# Fitting a helical minibinder to a bacterial GIY-YIG domain

The site on this bacterial GIY-YIG domain-containing protein poses a mixed chemical problem. It is rich in arginine and lysine, with tyrosine, leucine and cysteine among them, so a binder has to complement positive charge and cover nonpolar surface while replacing the hydrogen bonds that polar groups lose to burial.

Target sequence: MTQDIRVSARPARTGGAATHWHVYLLECADGTLYCGVTTDLARRLAQHNGLAPGGARYTSGRRPVRLLASRVCAHKSAALRLECAVKARPRAEKILFLQQGVVAPC

Starting binder, 74 residues: SYAKKLKAGLLSEEEKMAVAEELSDDLEDLEDAYEEEARRPGADGKKLAKLRRETREAFAEWREFTMLWAAEDD

Co-folded model of the target and the binder:
């Protein structure tokens, strides 16, 4: 039997970890950027591209959109604060800041 | 306002997400309108100033709502 449970990270509360919050950045067909937050990145991208109901008004006129970058946050508050910070930055800085930035007090 | 409804506990989690998306969409629409006017030959300076002011107001409303929503976890 080769199932070695030394991979000892508890699978504990992560079974309910539908609370992973993603802050994401899309490039729209017109070259503009859209920053948002979601708990299901794949579903949200499909919604933005019209492959499922519930897409944002902004992106529906600018399809197709593609995912440029994303970052996982453990808490809703961290994700919302990161989204605020990304929206406030110049376009040229958004990708790097989303991936590597430290969220200052907003 | 949405911020008042949020503080009063009148919004479900699903409703909070929908409000945040609507406010973000309003903001993005104004930013797009500003960029479109700025690209026009002979861009109207008064229209640009109005759009910039409206964009700042939309950003402030979105930020107020989302920061109050974020603070619920505190």

The binder's second helix offers acidic side chains to the target's Arg44, Arg57 and Arg62, while its third lies along the target helix running from Lys76 to Lys87. All structures and outcomes here come from computation, and none has been checked at the bench. Each variant is made from, and compared with, the best design so far, the incumbent. Changed residues are always the binder's.

## Asp25 to Tyr, Trp69 to Phe

Asp25 rests against the target's Arg57 and hydrogen-bonds to its backbone; Trp69 covers the target's Lys76 and Leu80. Together the changes are predicted to destabilize the complex severely.

Phe69 keeps the same partners, but Tyr25 reaches the target's Tyr34, Cys35, Tyr58 and Lys87. The binder shifts, and Asp29 and Asp32 lose their salt bridges. Accommodating the ring may pull these acids out of register.

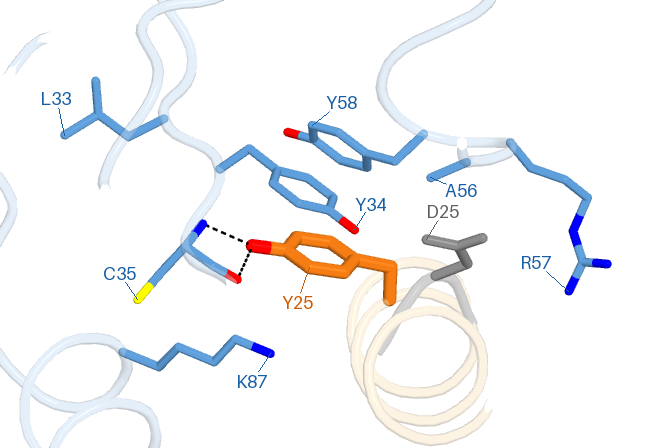
Asp25 to Tyr near the target's Tyr34, Arg57 and Tyr58, with the old side chain gray, the new one orange and target residues blue. Only one of the repeated predictions is pictured each time, with dashes for its possible hydrogen bonds; the text goes by what most predictions agree on, which may be fewer bonds.

## Ala70 to Val, Glu72 to Arg

Ala70 nestles among the target's Ser77, Leu80 and Arg81, and Glu72 pairs with the target's Lys76. This variant is expected to be a weaker binder.

Val70 touches the target's Lys76 and Ser77 instead, Arg72 finds no lasting partner, and the binder's Asp74 loses its salt bridge to the target's Arg81. Either crowding or the charge reversal could be responsible.

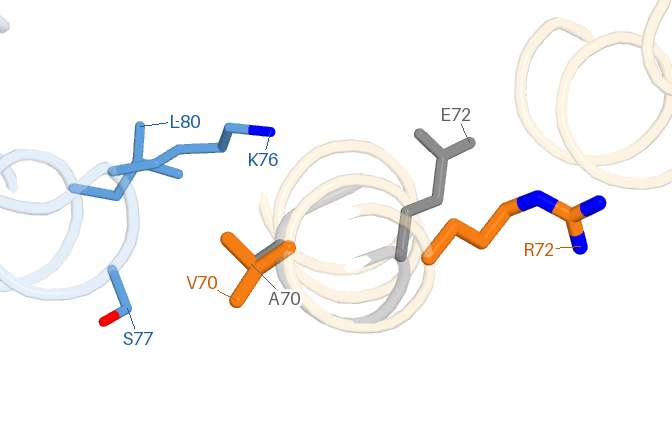
Ala70 to Val and Glu72 to Arg beside the target's Lys76, Ser77 and Leu80, with the old binder superimposed on the new pose.

## Asp25 to Leu, Asp32 to Trp

Asp25 holds the target's Arg57 backbone, while Asp32 pairs with the target's Arg62, close to the like charge of its Asp30. The substitutions are predicted to destabilize the complex.

Trp32 hydrogen-bonds to that Asp30 and lies against the target's Tyr58 and Arg62, but Leu25 only grazes Arg57. The added packing apparently cannot repay a lost backbone bond and salt bridge.

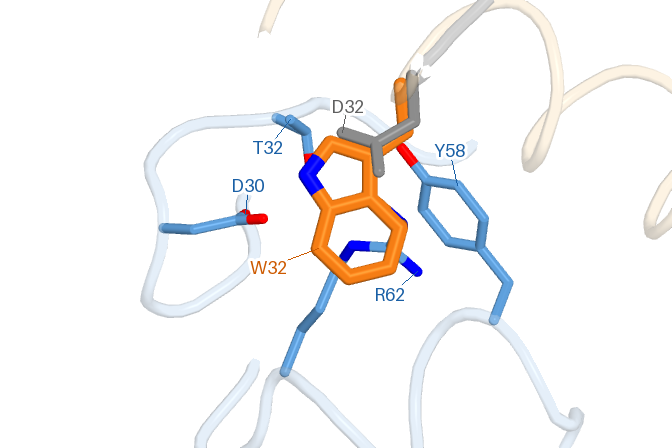
Asp32 to Trp among the target's Asp30, Thr32, Tyr58 and Arg62.

## Trp62 to Phe, Asp73 to Tyr

Trp62 sits on the target's Glu83, Cys84 and Lys87. Asp73 forms a salt bridge with the target's Lys76 and a hydrogen bond to its Ser77 backbone. The pair is predicted to stabilize the complex, and this variant becomes the incumbent.

Phe62 keeps the tryptophan's partners, and the binder's Phe59 now reaches Cys84 and Lys87 too. Tyr73 simply leans on Lys76, which also loses its bridge to the binder's Glu72. The smaller ring at 62 may let the helix settle closer, though neither change is tested alone.

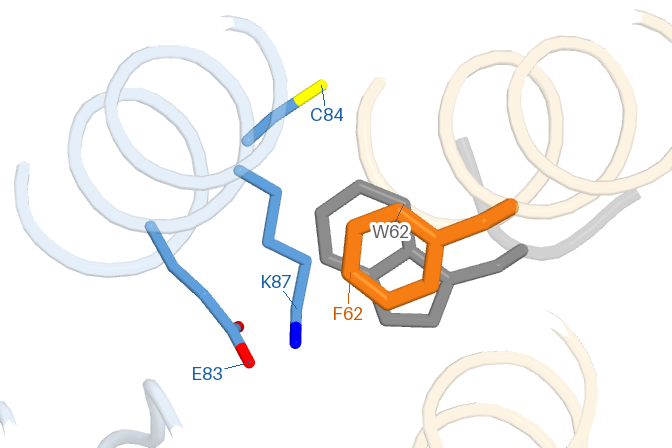
Trp62 to Phe against the target's Glu83, Cys84 and Lys87.

## Met67 to Gln, Ala70 to Met

Met67 lies across the target's Arg81 and Cys84, next to Ala70 in its niche by the target's Ser77 and Leu80. A much weaker binder is expected.

Met70 retains the alanine's partners, but Gln67 makes no persistent contact. Losing nonpolar cover at 67 and adding bulk at 70 could both contribute.

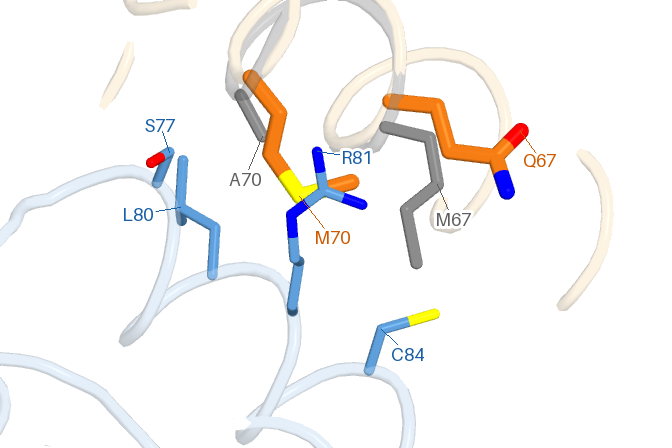
Ala70 to Met and Met67 to Gln facing the target's Ser77, Leu80, Arg81 and Cys84.

## Glu28 to Gln

Glu28 rests on the target's Tyr58 and pairs with its Lys87. The variant is expected to be a stronger binder, so Gln28 is carried forward.

The salt bridge goes, but glutamine stays against Tyr58 and hydrogen-bonds both to it and to the target's Leu33 backbone. An amide can donate hydrogen bonds, which a carboxylate cannot, and is cheaper to bury. That probably explains the gain at almost constant size.

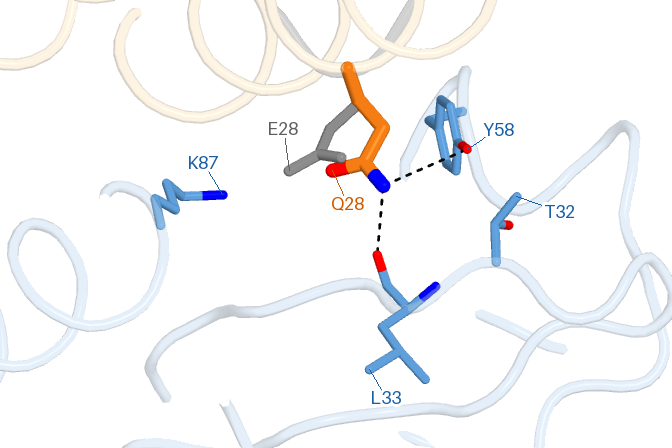
Glu28 to Gln near the target's Leu33, Tyr58 and Lys87.

## Glu22 to Asp, Asp25 to Ile, Gln28 to Tyr

In the incumbent, Glu22 pairs with the target's Arg57, Asp25 binds the backbone of Arg57 and Tyr58, and Gln28 links the target's Leu33 and Tyr58. Replacing all three is predicted to destabilize the complex.

Tyr28 finds new hydrogen bonds to the target's Lys87 and Cys35 backbone. However, the shorter Asp22 hardly reaches Arg57, and Ile25 has no side-chain group to accept backbone hydrogen bonds. These losses seem to dominate.

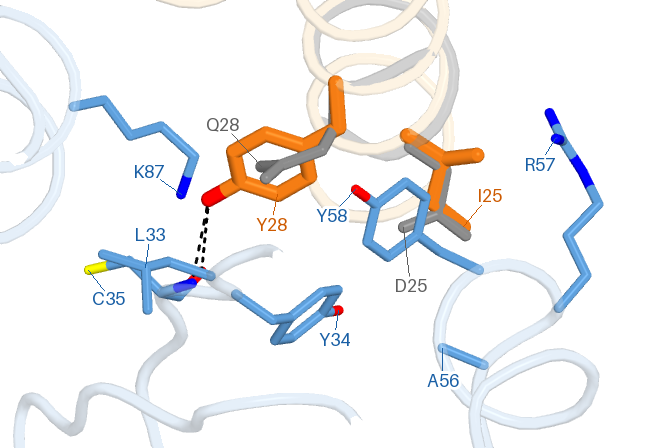
Gln28 to Tyr and Asp25 to Ile near the target's Tyr34, Arg57, Tyr58 and Lys87.

## Thr66 to Val

Thr66 only brushes the target's Leu80 and Cys84. Predicted stability is essentially unchanged, and the incumbent stays.

Val66 makes firmer contact with Leu80, while the binder's Met67 comes away from Cys84. The two effects may cancel.

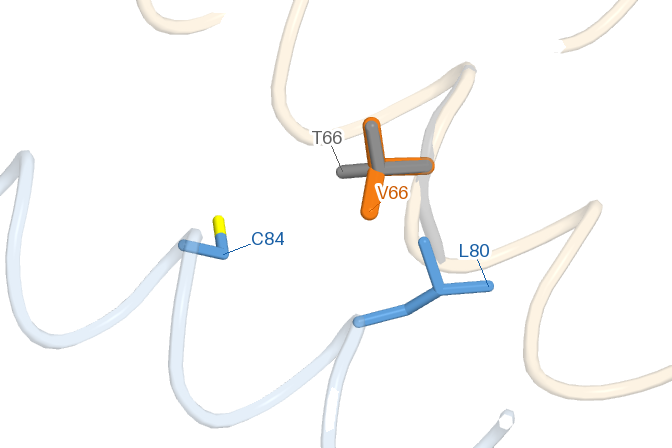
Thr66 to Val beside the target's Leu80 and Cys84.

## Glu21 to Asp, Asp25 to Tyr

Glu21 pairs with the target's Arg44 and touches its Ala56; Asp25 grips the backbone just beyond. This variant is expected to bind far more weakly.

Asp21 keeps both partners and adds a hydrogen bond to the target's Tyr34. Tyr25 lies against the target's Arg57 and Tyr58 without bonding to their backbone, and the binder's Asp29 loses its bridge to Arg57. Tyrosine at 25 is again the likelier culprit.

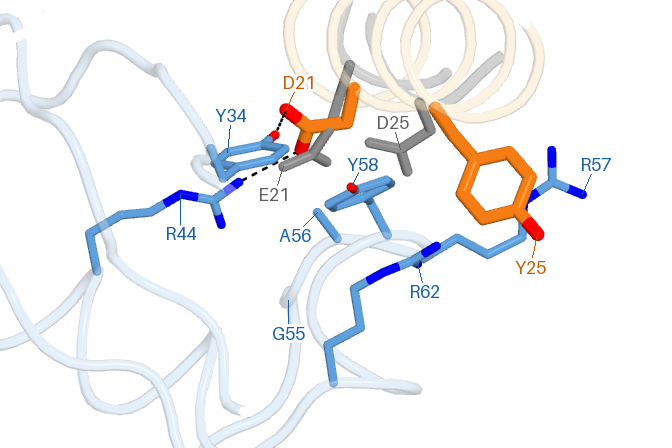
Glu21 to Asp and Asp25 to Tyr near the target's Tyr34, Arg44, Arg57 and Tyr58.

## Phe62 to Glu, Ala70 to Thr, Ala71 to Gln

Phe62 covers the target's Glu83, Cys84 and Lys87, Ala70 abuts its Leu80, and Ala71 skims its Arg81. The changes are predicted to destabilize the complex greatly.

The binder can no longer be placed reliably, so contacts offer no explanation. Swapping an aromatic ring for an acid beside the target's Glu83 is one plausible cause.

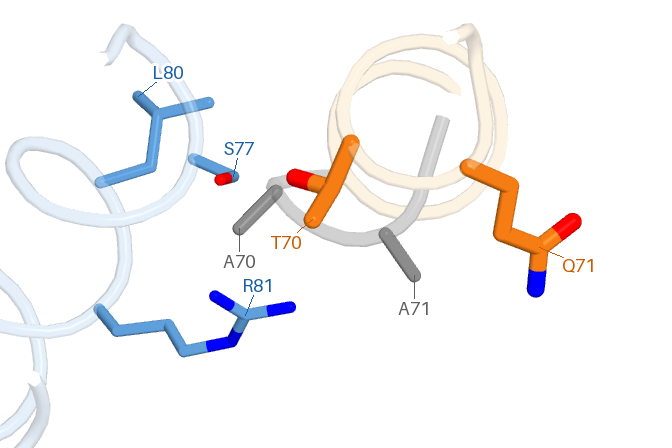
Ala70 to Thr and Ala71 to Gln with the target's Ser77, Leu80 and Arg81.

## Gln28 to Ala, Ala70 to Leu

Gln28 hydrogen-bonds to the target's Leu33 and Tyr58, and Ala70 faces its Ser77, Leu80 and Arg81. The expectation is a weaker binder.

Ala28 still touches Tyr58 but gives up the hydrogen bonds, and the binder's Asp32 loses that tyrosine too. Leu70 gains no partners, while the binder's Asp74 parts from Arg81. Both changes may carry a cost.

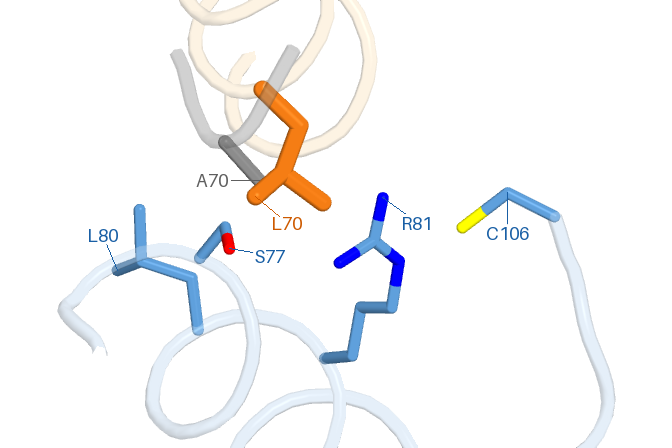
Ala70 to Leu among the target's Ser77, Leu80, Arg81 and Cys106.

## Asp25 to Glu, Asp32 to Ile

Asp25 binds the target's Arg57 and Tyr58 backbone, while Asp32 now hydrogen-bonds to Tyr58 as well as pairing with the target's Arg62. This combination is predicted to destabilize the complex.

Glu25 preserves the backbone bonds and adds a salt bridge to Arg57. Ile32 meets the target's Thr32 and Tyr58 but forfeits its polar interactions, which points to position 32.

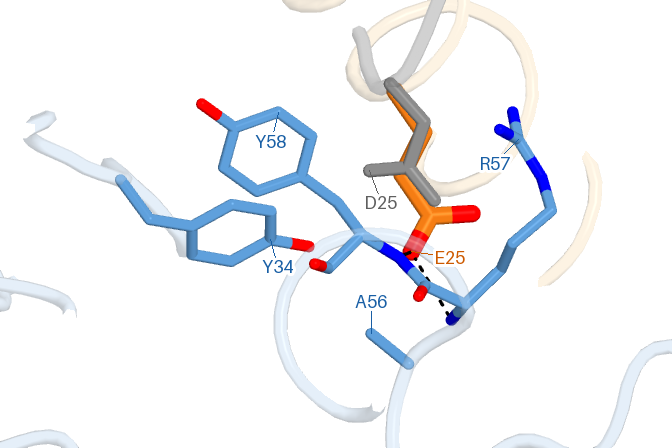
Asp25 to Glu near the target's Tyr34, Ala56, Arg57 and Tyr58.

## Asp25 to Glu

Here only Asp25, the partner of the target's Arg57 and Tyr58 backbone, is changed. The variant is expected to bind about as well as the incumbent, which is retained.

Glu25 again keeps the backbone bonds and pairs with Arg57. That extra bridge may add little because other binder acids already serve this arginine. The comparison also implicates Ile32 in the previous loss.

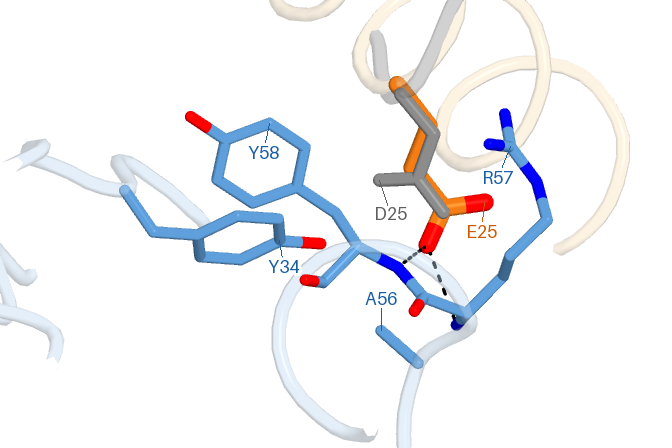
Asp25 to Glu with the target's Tyr34, Ala56, Arg57 and Tyr58.

## Met17 to Ser, Ala70 to Arg, Ala71 to Ile

Met17 and Ala71 lightly touch the target's Val37 and Arg81, respectively, and Ala70 fits against its Ser77, Leu80 and Arg81. A large destabilization of the complex is predicted.

Ser17 and Ile71 hold no contacts. Arg70 leaves Leu80 and brings positive charge next to Arg81, while the binder's Met67 loses its packing. Repulsion and crowding at 70 are a likely part of the damage.

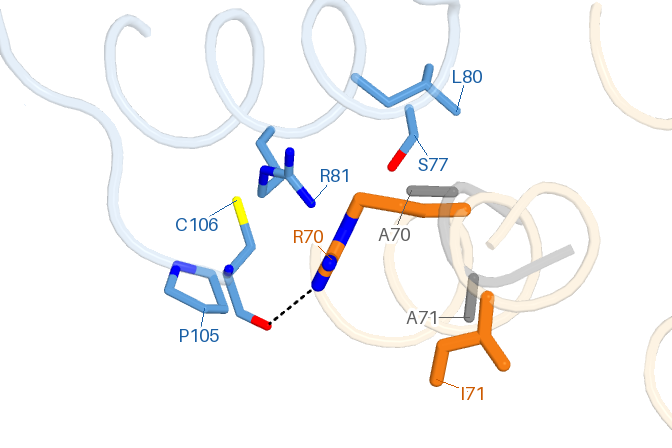
Ala70 to Arg and Ala71 to Ile near the target's Ser77, Leu80 and Arg81.

## Met17 to Ala, Glu22 to Phe, Phe62 to Pro

Met17 grazes the target's Val37, Glu22 pairs with its Arg57, and Phe62 sits over its Cys84. The result is expected to be a much weaker binder.

Ala17 meets the target's Trp21, but Phe22 and Pro62 are disengaged and the binder moves. Proline removes the aromatic contact and probably distorts the helix, compounding the lost salt bridge.

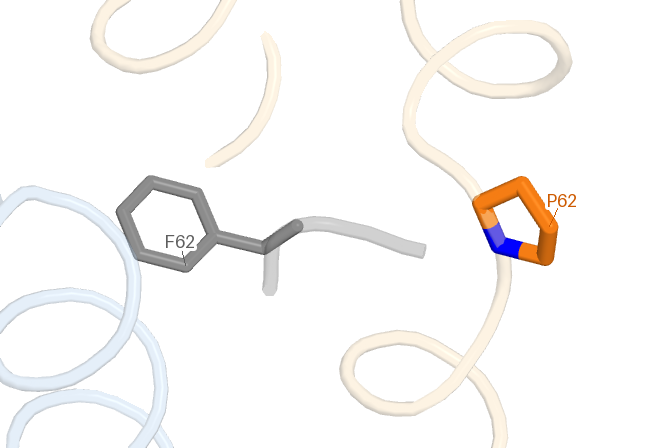
Phe62 to Pro, with the old binder superimposed on the new pose and no target residue near enough to draw.

## Ser24 to Gly, Thr66 to Val, Tyr73 to Asp

Ser24 hydrogen-bonds to the target's Lys87, Thr66 brushes its Leu80 and Cys84, and Tyr73 leans on its Lys76. These changes are predicted to stabilize the complex, and all are kept.

Val66 settles on Leu80, while Gly24 and the restored Asp73 make only glancing contacts. The binder's Met17 gains the target's Trp21, and Met67 trades the target's Cys84 for Cys106. Val66 alone made no difference, and the contacts do not clearly explain this gain; smaller side chains may allow a closer fit.

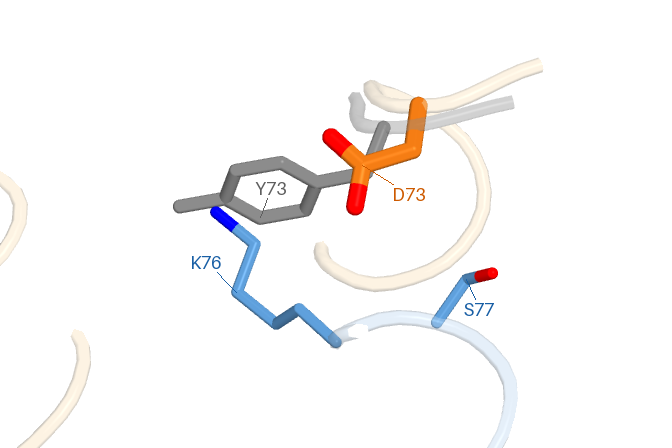
Tyr73 to Asp beside the target's Lys76 and Ser77.

## The resulting design

That variant is the best overall. It differs from the start by Ser24 to Gly, Glu28 to Gln, Trp62 to Phe and Thr66 to Val. Its interface is modelled with confidence, and it is expected to be a much stronger binder than the starting design.

Final sequence: SYAKKLKAGLLSEEEKMAVAEELGDDLQDLEDAYEEEARRPGADGKKLAKLRRETREAFAEFREFVMLWAAEDD

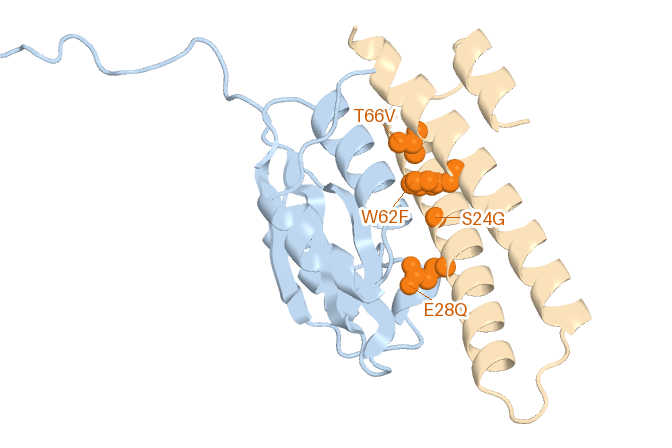
The final complex, with the target pale blue, the binder pale orange and side chains that differ from the start as orange spheres.

## What this target wants

On the binder's second helix, the predictions favor precise polar contacts. Position 25 suits Asp or Glu, bonded to the target's Arg57 and Tyr58 backbone. Position 28 prefers Gln to Glu, and Asp32 links the target's Tyr58 and Arg62. Around them, Glu21 pairs with the target's Arg44, and Glu22, Asp26 and Asp29 with its Arg57.

On the third helix, they favor close nonpolar packing: Phe59 and Phe62 over the target's Cys84 and Lys87, Met67 against its Arg81, and Val66, Trp69 and a small Ala70 around its Leu80. Thr also serves at 66.

They argue against hydrophobic replacements at 25 or 32, acid or proline at 62, a polar residue at 67, and anything larger than alanine at 70, although these changes were only tried alongside others. Extra contact seems not to repay the loss of a well-placed hydrogen bond at 25 or 32.